Client: The target is guanylate kinase from a Planctomycetota bacterium: MSSPRVVVISGPSGVGKSTLIRDLVDQGARLAVSATTRDARDGETNGVDYHFVDRDRFIAMRDAGELLEWAEVHGRLYGTPGSEVAADSGDEDVVLLDIDVHGYRSIRALGIDVLGVFIAPPSMDELIRRLQERKSESEAARTVRLENAATEMAARHEYDHIVVNDDVDQAKKQLRELVLIRNGSAT

The starting minibinder is: SMSLEELKEKLEKTIRNIVEKQRAEGKSKEFIREAAEIFFMLFKASFGEQYTEELNEFYRELLKKFLN

Predicted structure:
Amino acid sequence: MSSPRVVVISGPSGVGKSTLIRDLVDQGARLAVSATTRDARDGETNGVDYHFVDRDRFIAMRDAGELLEWAEVHGRLYGTPGSEVAADSGDEDVVLLDIDVHGYRSIRALGIDVLGVFIAPPSMDELIRRLQERKSESEAARTVRLENAATEMAARHEYDHIVVNDDVDQAKKQLRELVLIRNGSAT
Amino acid sequence: SMSLEELKEKLEKTIRNIVEKQRAEGKSKEFIREAAEIFFMLFKASFGEQYTEELNEFYRELLKKFLN
């Protein structure tokens, strides 16, 4: 039994990453289930949407080496359990990690063989437009989002592939070819 | 809307944070300059289009201060 292909999908806020990830899952990939310390919302299921744990449990998982990467976002902790990419984690050939550049770097530093894919907007003007669409946030929250978008964009060349999401159907086709075909070649 | 002085204070604080964080992660001067430049473009579009010339000059000063 071989381990699944591990694929990291990153990209700045508003780039349409979730739509592309959902398409890959519809094609048979599995989205890794993150651990989080936030409360489950109505309709969310533990072990499906997230592994919902309290802060003490999360810290215990981190200290025991059970997380491949982790971060604090808006006062809540998020992390990727190593069990999600283990050889016995499921029947799927491909596991997707929806994580940011810091998570990607952490996983690479562990020596895990991963395919890194960065989802980029078609232009800086389009990035600006998409980031400005969020109207109900404080100036401090917006500044953090702009900083995160800037550092994500600066890091895009650390990834194995950049997929520009201009036409969503074209981006879906490109991503399927990269992710579902080991070398992105032969066929 | 924010005054020019308030914008300068916010820009300086954020650029300093970017530089310090990326240096701590071992990133090159070139990487840090690109991240700062991208942030500055987004910052101007979000907060300070009416002060573009003043902010451009201040940004160049910040790069000298934090990256040189």

Consultant: Every structure and binding effect discussed here is computed rather than measured.

Client: Would A35V in the binder count as an affinity-maturing change?

Consultant: Yes, it matures predicted affinity and becomes the running best. On the binder's second helix, alanine rests against target T151 alone, while valine also reaches A150 and A154. Its extra methyl groups probably fill space over these small side chains.

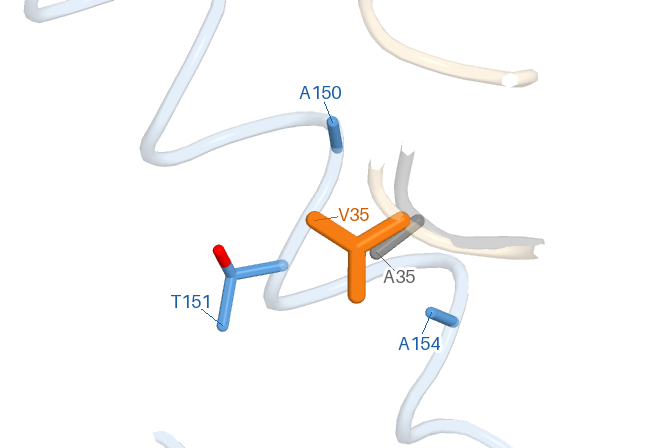
A35V beside target A150, T151 and A154, with the old side chain gray, the new one orange and target residues blue. Dashes in these pictures mark polar contacts in a single prediction; a bond that most other predictions lack is treated as absent in the text.

Client: Does K10M/Q22H/E34D/V35A weaken or strengthen the grip?

Consultant: Neither, the predicted grip is essentially unchanged, so A35V stays the running best. Binder M10 loses lysine's bonds to target E139 and T143, and A35 only grazes the surface. However, binder H22 settles against target T151, D34 keeps the salt bridge to target R156, and K27 gains one to target E158. Gains may offset losses.

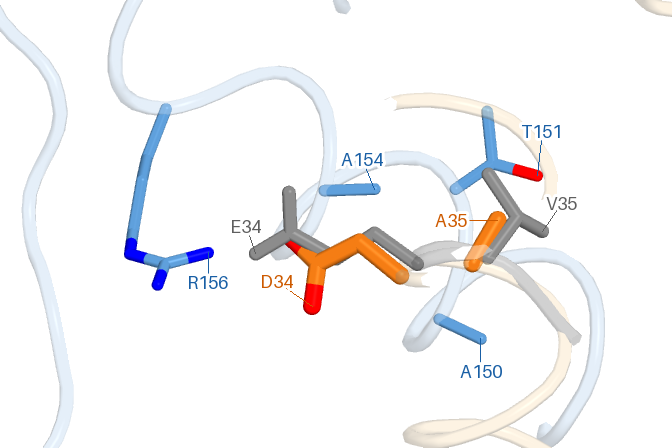
V35A and E34D with target A150, T151, A154 and R156.

Client: What is the impact of K10R/V35Y/A45M/F47Y on binding strength?

Consultant: Predicted strength drops sharply, and no reliable bound arrangement emerges. Tyrosine may be too bulky for the space binder V35 occupies against the target helix, but the other changes could also be responsible.

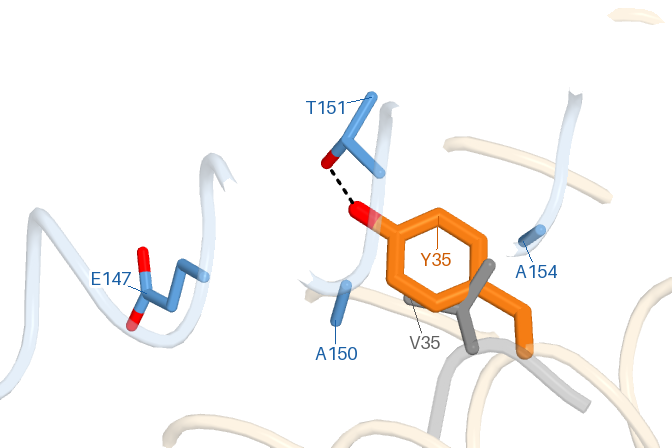
V35Y with target E147, A150, T151 and A154.

Client: Will the target be bound less tightly after N17H?

Consultant: No, about equally tightly in the prediction. On the binder's first helix, asparagine has no lasting partner, whereas histidine hydrogen-bonds to target E147. That bond may simply replace one with water, and the change is not kept.

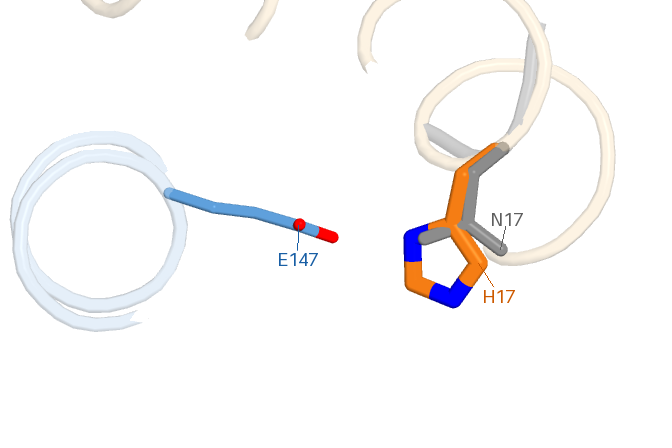
N17H with target E147.

Client: Does K10E represent an improvement?

Consultant: No, predicted binding is neither better nor worse. Glutamate gives up lysine's salt bridge to target E139 but still touches and hydrogen-bonds to target T143. Since reversing the charge is tolerated, that bridge seems dispensable.

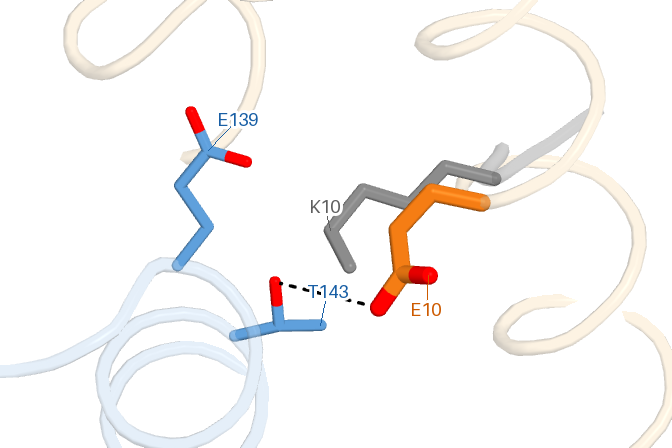
K10E with target E139 and T143.

Client: Rate K21G/F31K/E34K/V35T as positive, negative or null for affinity.

Consultant: Strongly negative, most likely, with the binder no longer placed convincingly. Binder F31 and V35 give up nonpolar cover around target A154, and lysine replaces the glutamate paired with target R156. Glycine may also loosen the binder's first helix.

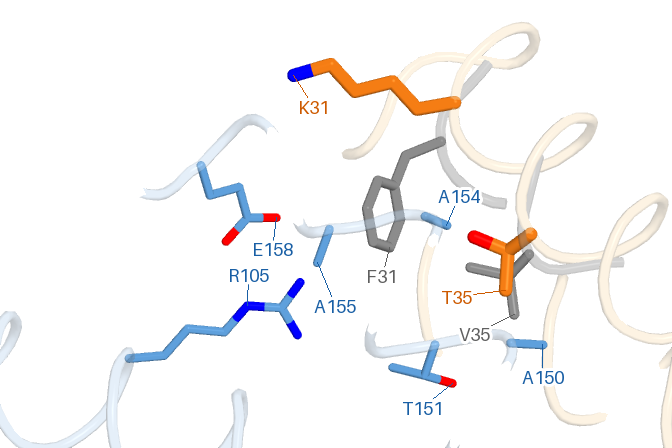
V35T and F31K with target R105, A150, T151, A154, A155 and E158.

Client: Would R16K mature affinity?

Consultant: No, computed affinity stays flat. Neither side chain makes steady contact with the target from this first-helix position, and the charge is preserved.

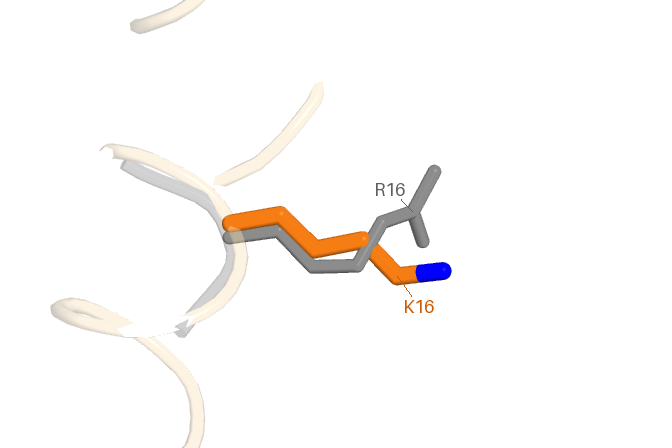
R16K, with no target residue near enough to draw.

Client: Could you tell me whether K27E/F39Q/A45R/F47L weakens or strengthens the grip?

Consultant: It greatly weakens the modelled grip, even though binder E27 and R45 form salt bridges with target R105 and D125. Binder Q39 loses phenylalanine's contacts with target T143 and L146, L47 no longer reaches target E139 or R142, and L42 slips off target L127 and L131. The new charge pairs apparently cannot repay the lost packing.

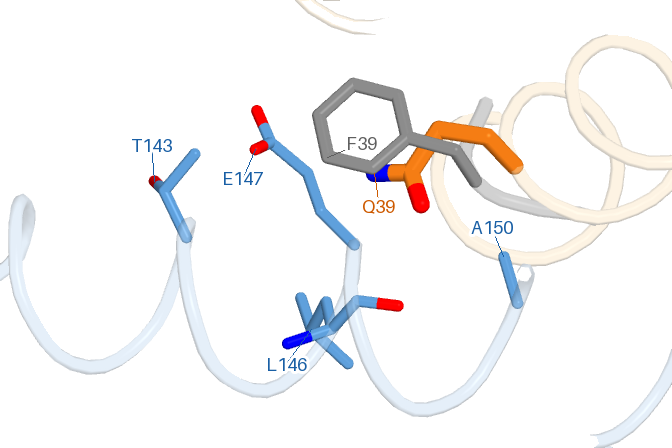
F39Q with target T143, L146, E147 and A150.

Client: How does N17R/F31Y/I38L/A45N affect binding strength?

Consultant: Predicted strength decreases. Binder R17 gains a salt bridge to target E147, and Y31 hydrogen-bonds to target R105 while leaving A155. Binder L38 adds target M124 to isoleucine's partners, and N45 keeps alanine's. These contacts do not readily explain the decline.

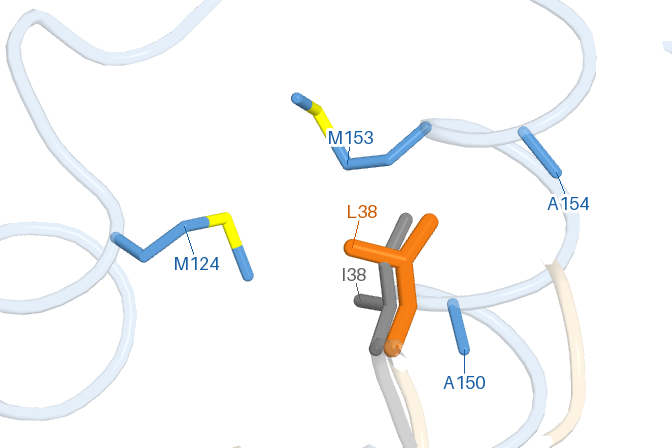
I38L with target M124, A150, M153 and A154.

Client: Is the target held less tightly after E25K/K27Y/V35E/F47I?

Consultant: Yes, far less tightly, by prediction. Binder K25 loses the salt bridge to target R105, though Y27 rests against that arginine, and I47 loses phenylalanine's contacts. Binder E35 hydrogen-bonds to target T151 but brings charge onto a largely nonpolar patch, which is probably costly.

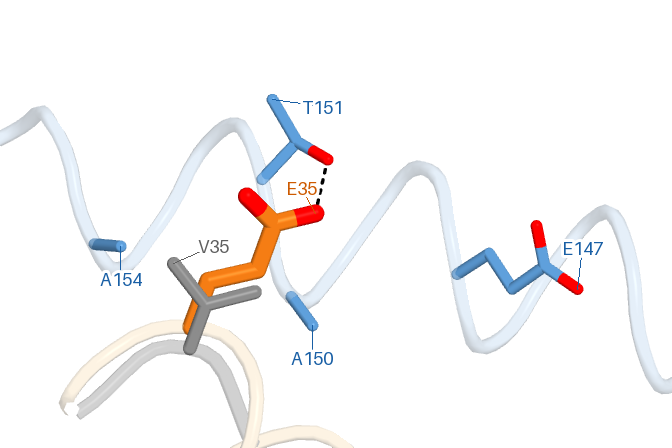
V35E with target E147, A150, T151 and A154.

Client: Is K10A/E25Q/F31M/F47Y an improvement?

Consultant: No, a large predicted regression. Binder Y47 gains hydrogen bonds to target E139 and T143, but A10 loses touch with both. Binder Q25 cannot form a salt bridge with target R105, and M31 keeps target A154 but not A155. The losses may add up.

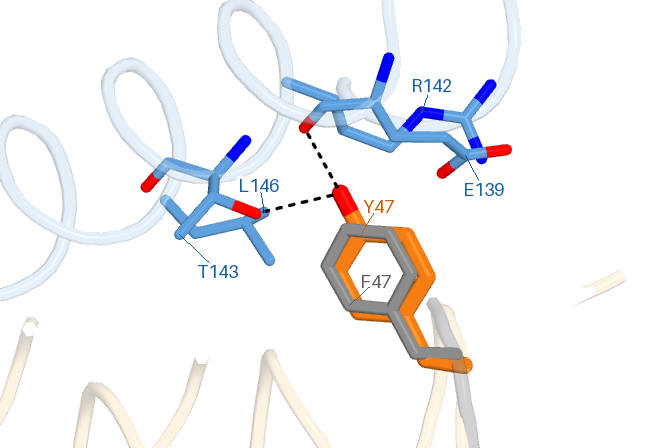
F47Y with target E139, R142, T143 and L146.

Client: How would you rate K27F/E34V/M41R/L42A for affinity?

Consultant: Heavily negative in the prediction, which finds no dependable docking. Binder L42 normally nestles among target M124, L127, I128, L131 and L146, and alanine would leave that hydrophobic cluster underfilled. Binder R41 would put charge beside target M124, and V34 cannot pair with target R156.

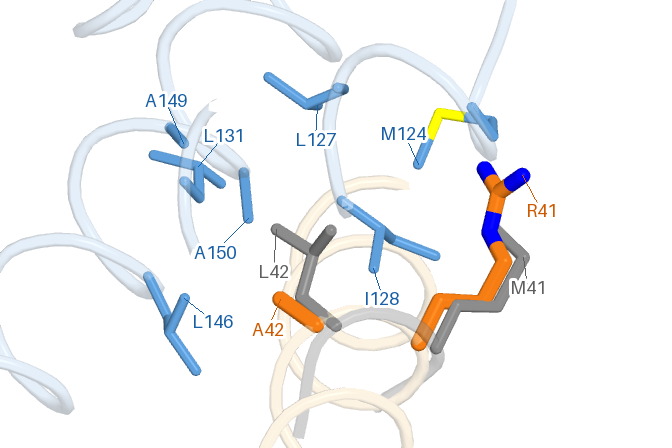
L42A and M41R laid onto the earlier design's pose, with target M124, L127, I128, L131, L146, A149 and A150.

Client: Would K27Q/S28T/S46E/Q50G be considered affinity-maturing?

Consultant: Yes, predicted affinity rises, and these changes join A35V in the running best. Binder S46 only skims the target, whereas the longer, acidic E46 forms a salt bridge with target R142 and lies against L146. Binder Q27 removes a positive charge near target R105, while loop positions 28 and 50 have no steady partners before or after. E46 is a plausible contributor, though it is not tested alone.

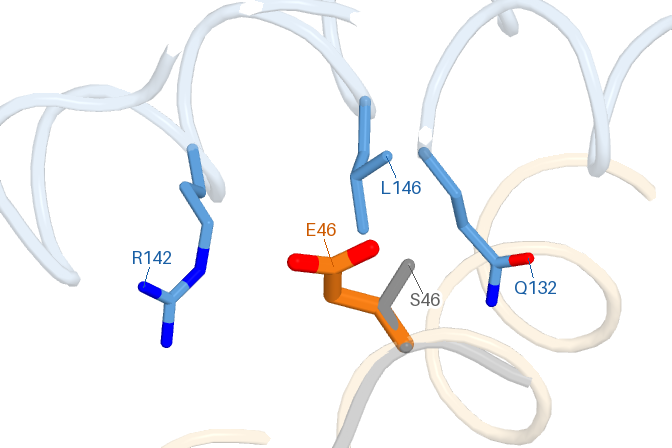
S46E with target Q132, R142 and L146.

Client: Does Q22R/E25D/E34A/F39Q loosen or tighten the grip?

Consultant: It loosens the predicted grip severely, leaving no trustworthy pose. Binder Q39 again removes the ring lying on target T143, L146 and E147. Binder A34 forfeits the bridge to target R156, and the shorter D25 may struggle to reach target R105.

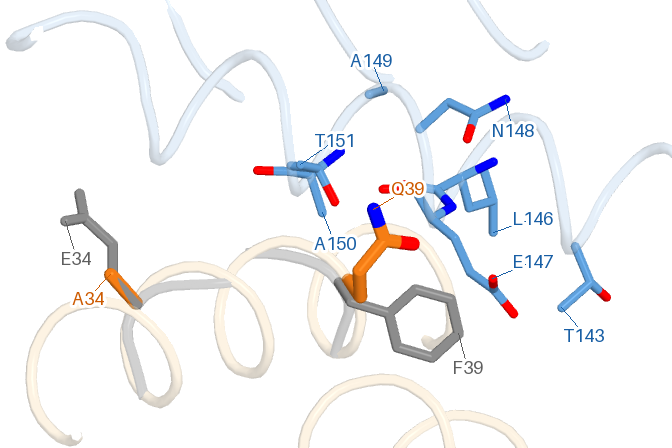
F39Q and E34A laid onto the earlier design's pose, with target T143, L146, E147, N148, A149, A150 and T151.

Client: Identify the impact of M2Y/L42F/F43A/A45E on binding strength.

Consultant: Computed strength falls steeply. Binder F42 reaches additional target residues but loses L131, so the ring may fit differently from leucine. Binder E45 sits near the like-charged target D125 and loses the backbone hydrogen bond to Q132. Binder Y2 hydrogen-bonds to target E139, while A43 loses a faint contact and may weaken the binder's own core.

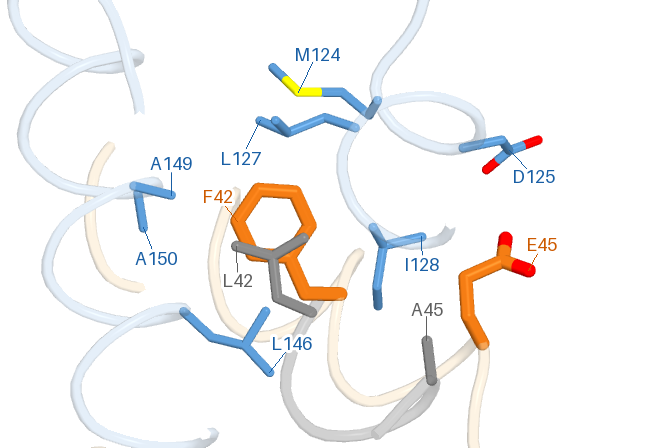
L42F and A45E with target M124, D125, L127, I128, L146, A149 and A150.

Client: Will binding be less tight after M2F/K21R/A45L/F47V?

Consultant: Yes, it is predicted to be less tight. Binder F2 and V47 largely give up contact with target E139, and R21 remains peripheral. Binder L45 spreads onto target M124 and D125 but loses the bond to Q132. Binder K10 and F39 also leave target T143, suggesting a shifted fit.

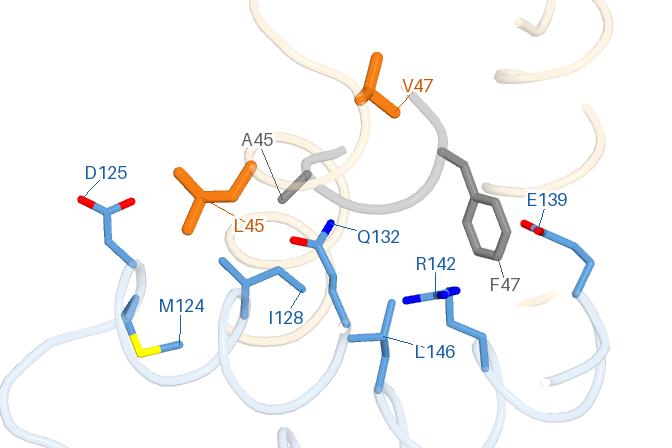
A45L and F47V with target M124, D125, I128, Q132, E139, R142 and L146.

Client: Does Q27R improve binding?

Consultant: No, it is neither better nor worse in the prediction, so glutamine stays. Arginine reaches from the binder's loop to lie against target R105, perhaps balancing repulsion with contact. This also suggests that removing lysine's charge is not the main source of the earlier gain.

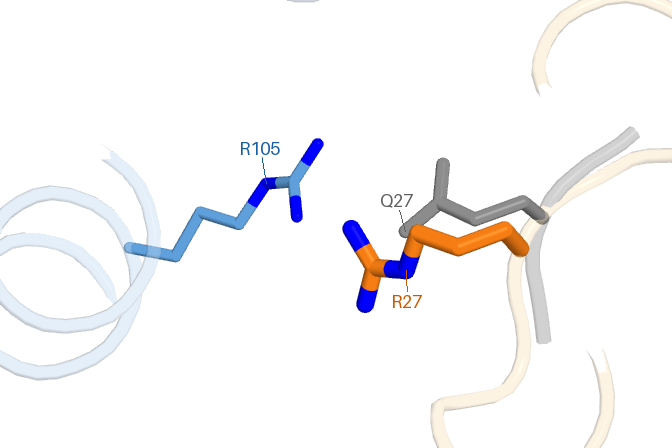
Q27R with target R105.

Client: Which design is best overall?

Consultant: The one carrying K27Q/S28T/A35V/S46E/Q50G, with a confidently modelled interface and far better predicted binding than the start: SMSLEELKEKLEKTIRNIVEKQRAEGQTKEFIREVAEIFFMLFKAEFGEGYTEELNEFYRELLKKFLN

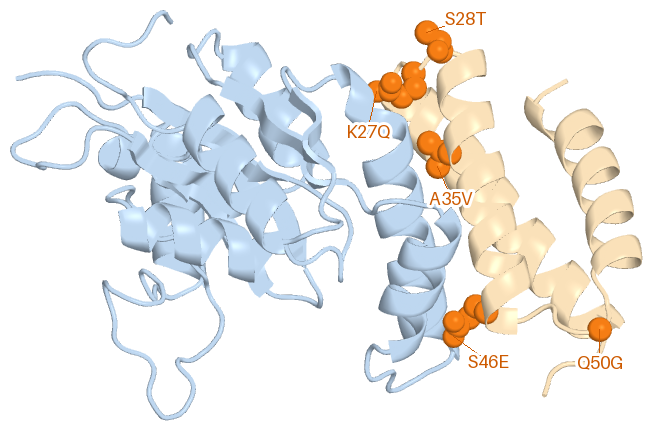
The final complex, with the target pale blue, the binder pale orange and side chains that differ from the start as orange spheres.

Client: What does this target want from a binder?

Consultant: The predictions favor a nonpolar face on the binder's second helix. F31, V35 and I38 cover the target's alanine-rich stretch from A150 to A155, F39 lies on target L146, and M41 and L42 meet the hydrophobic cluster around target M124 and L127. Compact valine at binder position 35 is the only gain shown by a lone change. The favored designs also keep a small alanine at 45 and phenylalanine at 47.

Around that face, the predictions favor acidic binder residues at 25, 34 and 46, opposite target R105, R156 and R142. Binder positions 10, 16, 17 and 27 tolerate the single changes tried.

They argue against bulk or charge at binder positions 35 and 45, polarity at 39, resizing L42, and trading nonpolar packing for extra polar bonds. Those cautions come from combined changes, so each position's share remains uncertain.